User: The target is DNA recombination-mediator protein A from Schitoviridae.

Target sequence: MKPKIYAGIGSRETPDNVLDAMYSIGYSMAEQGWGLRSGHAPGADTAFENGCIAAGGLKEIFVPWKGFEGAPGMHPAYSVPKFDDHLMAIAARFHPAWERCKDGARKLHARNVCQLMGRDPRNPLMTSVVIGWTRGAKGEGGTGQAFRIARHYNIPIFDLADPAQWDHLAKFVENFNK

Starting binder: MKLTKEEKKELFEAAYKFVKENGGKPEMERAAILFGPPYSTSKKYGIPYKEVYKIYKENAKELLKEFKEYIKKKK

Co-folded model of the target and the binder:
């Protein structure tokens, strides 16, 4: 039985109308008992997070450093991962050009691992589904890295840049509470 | 709670715009009703999102049926 945990993420290029819908999705998922994992980035992450908050939902927000994008420093839902060799190795495995990344970028990509595996990737609690958006549904950038991790672990992905995925997601949301 | 004829017209205009902006495919019509306009409606009119969400959730099947008819008339 998979936990009711989803990753709500997306490219910084996510359009405003999709961001509005992501708020609504975040609210609906929380209303149905789903916990959110996200990264507090501007745009998609924040849209899901705000919807979740409005519904009083549970969340796990992983940031690459303290204060990232104004993240609260003392709130238990917000944490900076321990960037040990294990976590960094996973991030490197799923990044196409890891050796060219500087420390900040490495922390951002390593934090994305936690969006799929939870607070401690050594003892993971796997995310059950990913909802996101990439330009043209191409799976590029940091959101694309999260998608590659999800595919490796057989975690279903709804990329909302694909029109068909909206209907699949709507049906998924409608059918989950039994 | 029941939406007025004018409120439904505004909803369907917003939902139609959402469909067009995201590919214009029929498979988007359900998502447009469920997720498209509710947040923007809440922001535009200052209505608490919880109240807008409840209305849309409780009326989703009826609204989707009416929205499909609205789209046919738009051609």
């Amino acid at each position: 039985m998979k936990p009711k945990i989803y990753a709500g993420i997306g490219s910084r290029e996510t359009p405003d109308n999709v961001l509005d819908a992501m708020y609504s999705i975040g609210y609906s998922m929380a209303e149905q008992g789903w916990g959110l994992r996200s990264g507090h980035a501007p745009g998609a992450d924040t849209a899901f997070e705000n919807g979740c908050i409005a519904a009083g939902g549970l969340k796990e927000i992983f940031v690459p450093w303290k204060g990232f994008e104004g993240a609260p420093g003392m709130h238990p839902a917000y944490s900076v991962p321990k960037f040990d060799d294990h976590l960094m190795a996973i991030a490197a495995r799923f990044h196409p050009a890891w050796e060219r990344c500087k420390d900040g970028a490495r922390k951002l990509h390593a934090r994305n691992v936690c969006q799929l595996m939870g607070r401690d990737p050594r003892n993971p609690l796997m995310t059950s589904v990913v909802i996101g958006w990439t330009r043209g549904a191409k799976g590029e950038g940091g959101t694309g890295q999260a998608f590659r991790i999800a595919r490796h672990y057989n975690i279903p992905i709804f990329d909302l840049a694909d029109p068909a995925q909206w209907d699949h997601l709507a049906k998924f949301v409608e059918n989950f509470n039994k | 709670m029941k939406l007025t004829k004018e409120e439904k017209k505004e909803l369907f205009e917003a939902a139609y715009k959402f469909v067009k902006e995201n590919g214009g495919k029929p498979e988007m019509e359900r998502a447009a009703i469920l997720f498209g306009p509710p947040y923007s409606t809440s922001k535009k009119y200052g209505i608490p999102y919880k109240e807008v969400y409840k209305i849309y959730k409780e009326n989703a099947k009826e609204l989707l049926k009416e929205f499909k008819e609205y789209i046919k008339k738009k051609k």

Every structure and outcome here is a computed prediction, and none comes from an experiment.

The first mutant combines K25->D, M28->D and R30->L. Binder K25 rests on target P163, M28 on P163 and W166, and R30 lies along A170 and K171, forming salt bridges with D167 and E174. What happens?

Expert: Computed binding drops sharply, and no reliable pose emerges. Placing acids against nonpolar rings while removing salt bridges is probably costly, though the blame cannot be divided. The starting design remains the reference.

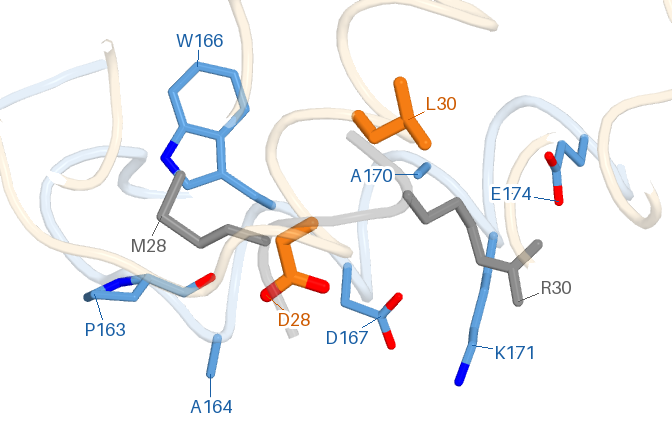
R30->L and M28->D, overlaid on the earlier pose near target P163, W166, D167 and E174, with old side chains gray, new ones orange and target residues blue. Each close-up shows one of several predicted models, with close polar atoms joined by dashes; some don't hold up in repeat predictions, and the text doesn't count them.

User: What about Y53->H? This tyrosine in the binder's third helix lies against target Y27, S28 and E31.

Expert: It outperforms the reference in silico and replaces it. H53 stays on Y27 and hydrogen-bonds to E31. That polar pairing may outweigh the loss of a hydrogen bond between binder F35's backbone and target S24.

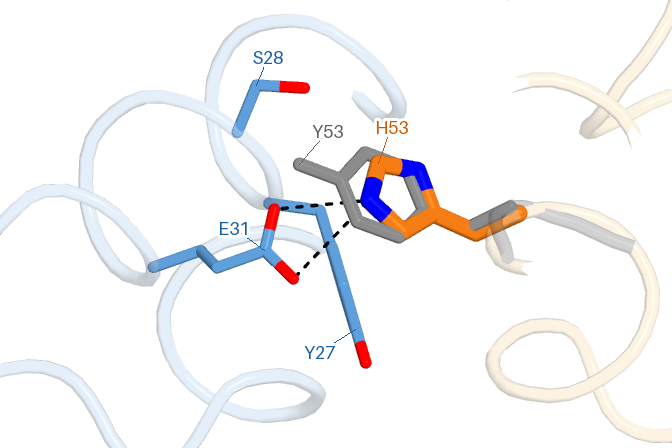
Y53->H beside target Y27, S28 and E31.

User: Next come N22->Q and M28->V. Binder N22 hydrogen-bonds to target N17, while M28, in the second helix, covers P163 and W166.

Expert: Computed binding goes up, so both mutations carry forward. Q22 only grazes target N17, V18, P163 and W166, and V28 keeps the methionine's partners. Binder E27 now meets target A164 and forms a backbone-to-backbone hydrogen bond with D167. The shorter valine may let this helix settle closer, but neither mutation is tested alone.

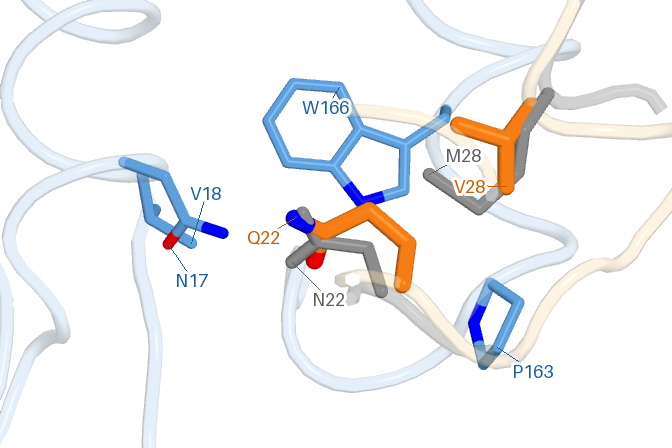
N22->Q and M28->V with target N17, V18, P163 and W166.

User: How do E27->R and H53->F fare? Binder E27 has those contacts with target A164 and D167, and H53 touches Y27 and bonds to E31.

Expert: The mutant underperforms badly in silico. R27 hardly reaches D167, and the backbone bond is gone. F53 lies against target Y27, S28 and E31, but its ring cannot donate a conventional hydrogen bond. Binder K57 also loses its salt bridge to E31. Either site could account for the drop.

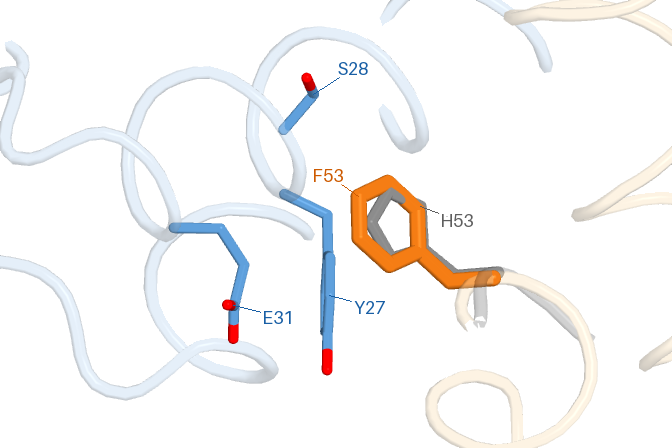
H53->F against target Y27, S28 and E31.

User: And A31->D alone? This alanine in the binder's second helix sits against target W166.

Expert: Computed binding falls steeply, with no dependable pose. Aspartate would probably bury a charge beside the tryptophan, near the target's own acidic D167, in a spot that suits a methyl group.

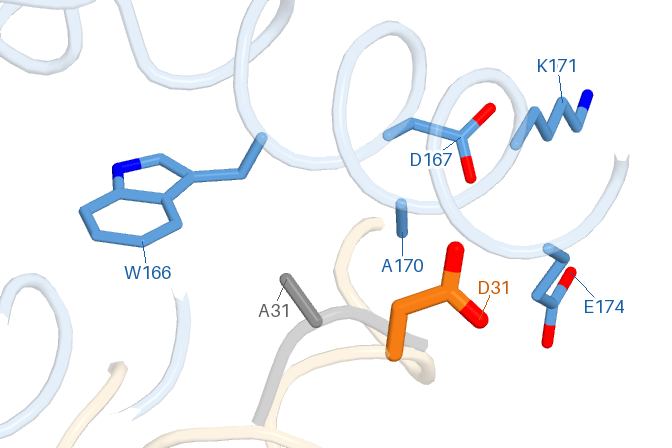
A31->D, superimposed on the earlier pose, near target W166, D167 and A170.

User: Take L34->N with F35->M. Binder L34 contacts target A170 and E174, and F35 nestles among A21, S24, I25, A170 and V173.

Expert: This pair does far worse in silico, and its placement is uncertain. The patch is largely hydrophobic, so a polar amide and the loss of a rigid ring may both fit poorly. Their separate effects are unknown.

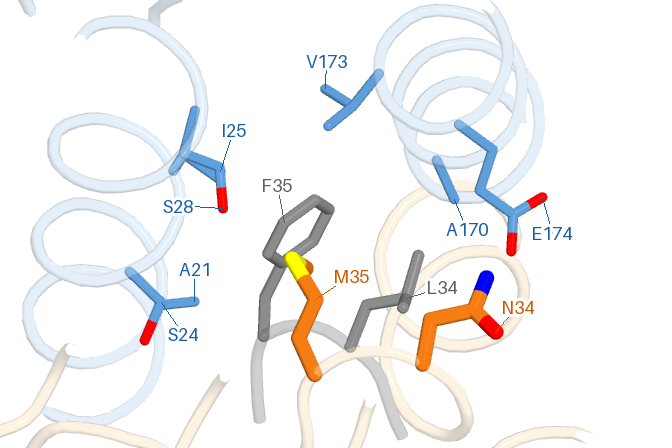
L34->N and F35->M, laid onto the earlier pose, with target A21, S24, I25, A170, V173 and E174.

User: Now P37->A, Y49->F and H53->Y. Binder P37 has no lasting target contact. Y49 lies on target Y23, S24 and Y27, hydrogen-bonding to S24, and H53 pairs with Y27 and E31.

Expert: Computed binding rises, making this the reference. A37 remains off the interface, and F49 keeps the packing without the hydroxyl. The restored Y53 covers Y27, S28 and E31, and now hydrogen-bonds to S28 and E31. Binder Q22 gains a hydrogen bond to target N17, while binder K43 loses a salt bridge to D20.

Since histidine previously beat tyrosine, the preference at 53 seems to depend on context. Replacing proline might also steady the second helix, but no single mutation can take the credit.

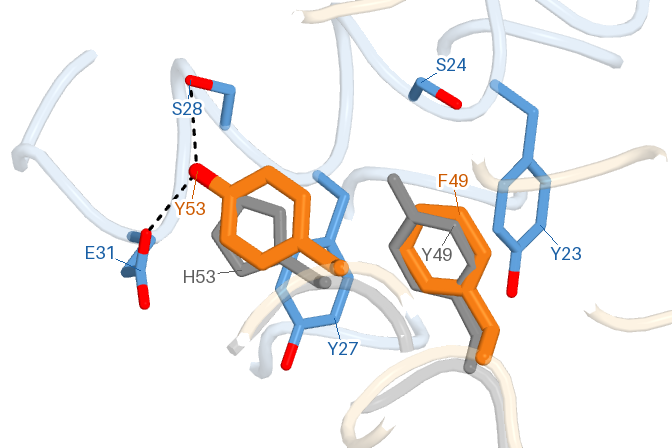
Y49->F and H53->Y along target Y23, S24, Y27, S28 and E31.

User: What does L64->V do? This leucine in the binder's third helix makes no consistent contact with the target.

Expert: Computed binding is essentially unchanged, and the mutation is not kept. V64 also stays clear of the target, which probably explains the tolerance. Binder V28 touches target W166 in this model, without evident benefit.

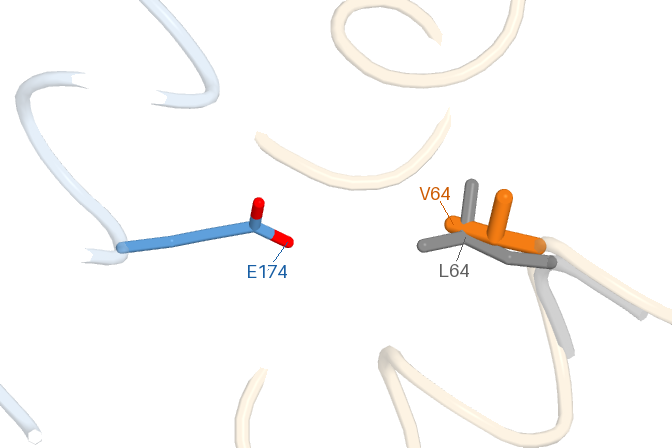
L64->V, shown with target E174.

User: Consider F49->W, K50->M and Y53->R. Binder F49 spans target Y23, S24 and Y27, K50 leans on Y27, and Y53 packs there too while bonding to S28 and E31.

Expert: The mutant falls far below the reference in silico, and the binder shifts position. W49 lands on target E31, M50 just brushes it, and R53 moves to Q32. Binder V28 leaves target P163, and F35 leaves S24. Together, the new side chains apparently no longer fit the surface around target Y27.

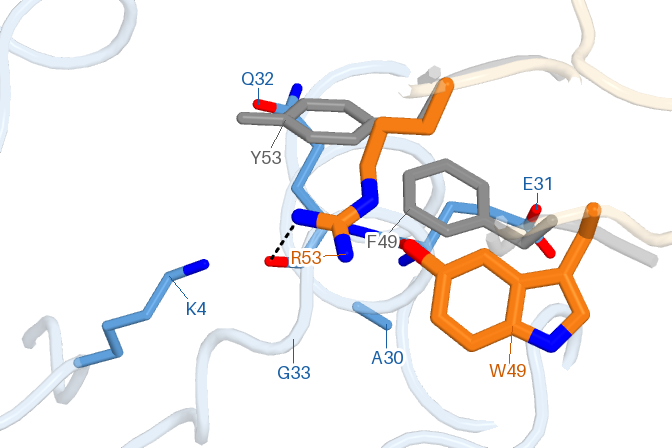
F49->W and Y53->R near target E31 and Q32, with the old binder overlaid on the new pose.

User: How about A31->Y, F49->M and K50->R? Binder A31 touches target W166, F49 covers Y23, S24 and Y27, and K50 touches Y27.

Expert: Computed binding goes down a long way, leaving no trustworthy pose. Tyrosine may be too large for the space beside W166, although the third-helix mutations could contribute as well.

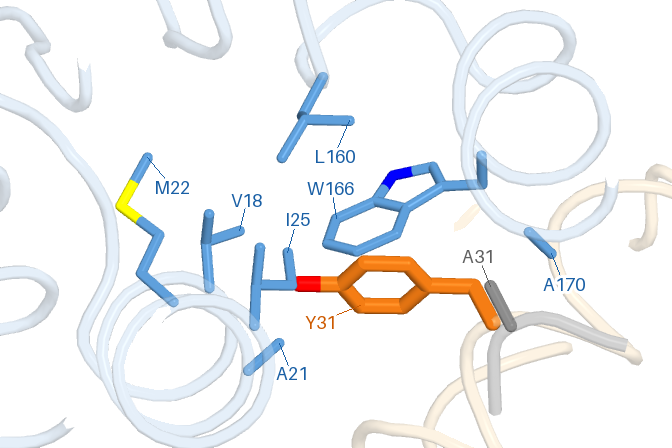
A31->Y, placed on the earlier pose, among target A21, I25, W166 and A170.

User: And V28->W by itself? In the reference, the binder's valine rests on target P163.

Expert: It strongly underperforms in silico. W28 reaches target A161, P163 and W166, and some contacts appear elsewhere, including binder F35 with W166. However, binder F18, E21 and K25 lose their packing on target A21, N17 and P163, respectively. The bulky, rigid ring likely pries the first helix and its loop away.

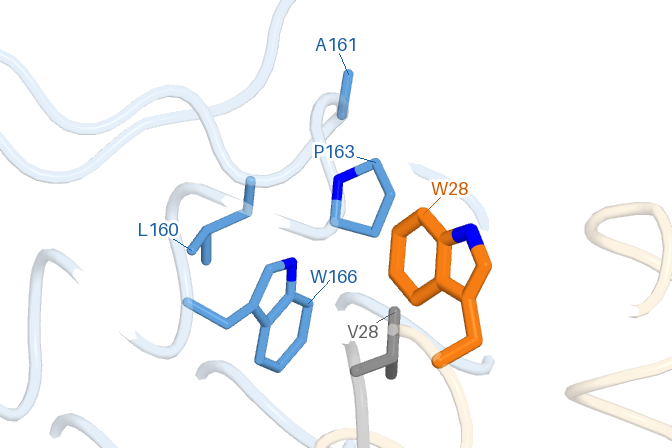
V28->W beside target A161, P163 and W166.

User: What happens with A31->W and K50->F, where binder A31 meets target W166 and K50 meets Y27?

Expert: Computed binding is much weaker, and the binder finds no convincing pose. Crowding at 31 is plausible, since every replacement tried there is larger than alanine and accompanies a lost pose. An effect of F50 cannot be excluded.

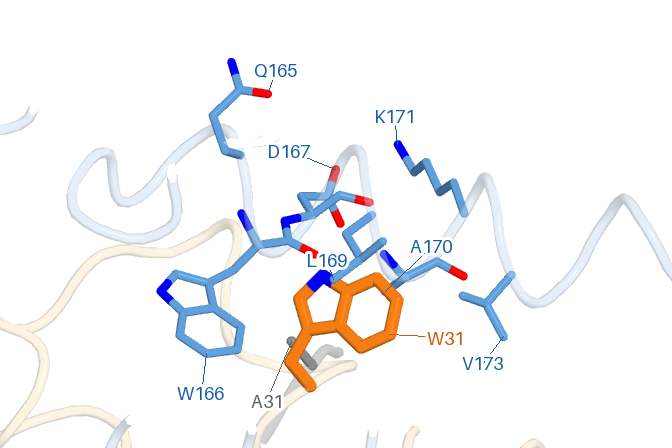
A31->W, overlaid on the earlier pose, near target W166, L169, A170 and V173.

User: Next is Y39->K. This tyrosine in the binder's second helix lies on target D20 and Y23.

Expert: The mutant performs about level in silico, so the reference stands. K39 touches the same residues, and binder K43 regains its salt bridge to D20. Lysine's long carbon chain may stand in for the ring.

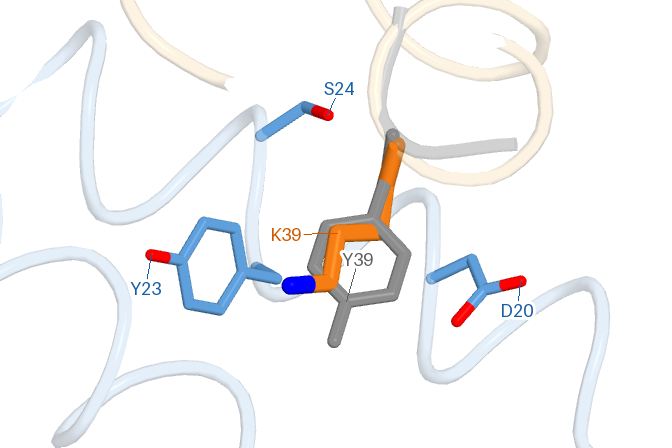
Y39->K next to target D20, Y23 and S24.

User: What about K25->R with R30->L? Binder K25, in the loop, touches target P163. R30 rests on A170 and forms salt bridges with D167 and E174.

Expert: Computed binding declines heavily. R25 only skims P163, and L30 scarcely meets D167. Leucine cannot pair with those acids, making the lost salt bridges the likelier cause, though R30->L never appears alone.

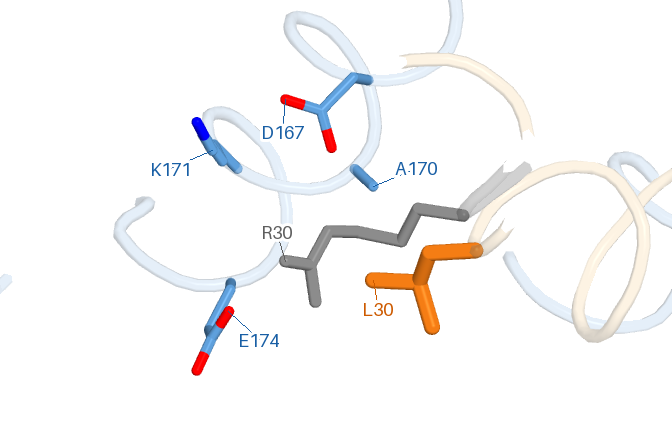
R30->L facing target D167, A170, K171 and E174.

User: And G23->N with Y39->R? Binder G23 is a loop residue without stable target contact, and Y39 touches target D20 and Y23.

Expert: There is no clear change in silico, and neither mutation is kept. N23 stays off the target, while R39 retains the tyrosine's partners. Binder K43 pairs with target D20 and V28 touches W166, but Q22 loses its bond to N17. Position 39 again seems to accept a long, basic side chain.

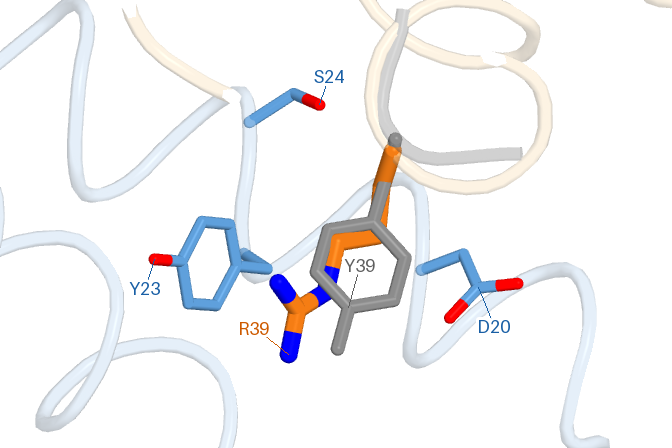
Y39->R alongside target D20, Y23 and S24.

User: How does E27->D fare? The binder's glutamate touches target A164, and its backbone bonds to that of D167.

Expert: Computed binding goes down sharply. Yet D27 preserves both interactions, and binder V28 adds contact with target W166, so the contacts do not explain the result. Aspartate's shorter reach or different backbone preferences might matter, but that is speculation.

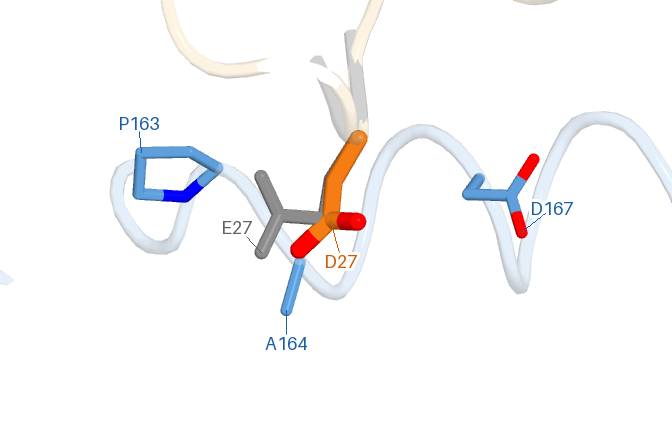
E27->D near target P163, A164 and D167.

User: Then F18->L with Y53->R? F18, in the binder's first helix, contacts target A21 and W166. Y53 packs along Y27, S28 and E31, hydrogen-bonding to the latter two.

Expert: This mutant underperforms by a wide margin in silico. L18 keeps W166 but trades A21 for N17. R53 holds on to Y27, bonds to S28 and forms a salt bridge with E31. Among other shifts, binder E21 and Q22 lose their interactions with target N17, and L34 leaves A170. The added charge pairing may not repay the loss of two aromatic rings, whose individual roles remain unresolved.

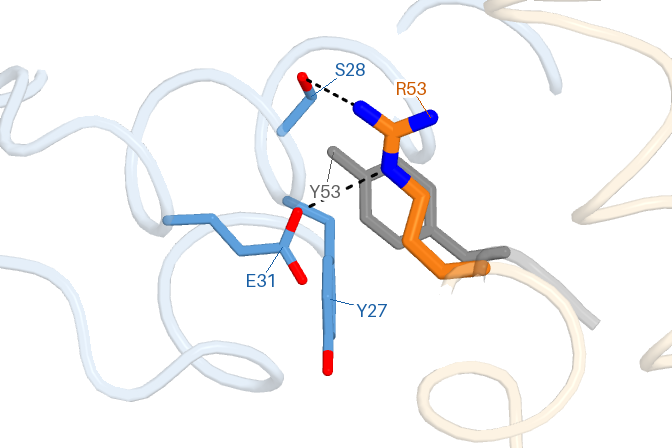
Y53->R with target Y27, S28 and E31.

User: Which design is best overall, and what does this target want?

Expert: The best carries N22->Q, M28->V, P37->A and Y49->F, with position 53 back at tyrosine. It far outperforms the starting design in silico, and its interface is predicted with confidence.

Final binder: MKLTKEEKKELFEAAYKFVKEQGGKPEVERAAILFGAPYSTSKKYGIPFKEVYKIYKENAKELLKEFKEYIKKKK

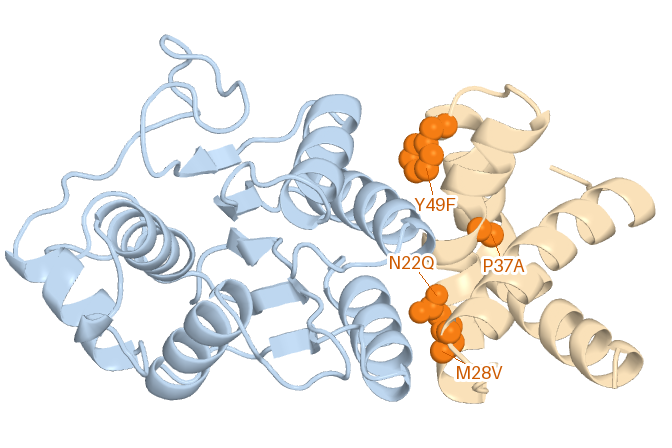
The final complex, with the target pale blue, the binder pale orange and side chains that differ from the start as orange spheres.

The predictions favor a close-fitting hydrophobic center. On the binder, that means small A31 against target W166, compact V28 on P163, F18 on A21 and W166, L34 on A170, and F35 against I25, L169, A170 and V173. Along the target helix bearing Y23 and Y27, they favor phenylalanine at binder 49 and a ring that can hydrogen-bond to E31 at 53.

Around that center, binder R30 pairs with target D167 and E174, K57 with E31, and Q22 with N17. Glutamate is preferred at binder 27, whose backbone bonds to target D167. Binder position 39 accepts tyrosine, lysine or arginine, and 64 accepts leucine or valine.

The clearest mutations to avoid, each lowering computed binding on its own, are A31->D, V28->W and E27->D. Large rings at binder 31, leucine at 30, arginine at 53 and replacing L34 and F35 also look unfavorable, though that evidence comes only from combined mutations.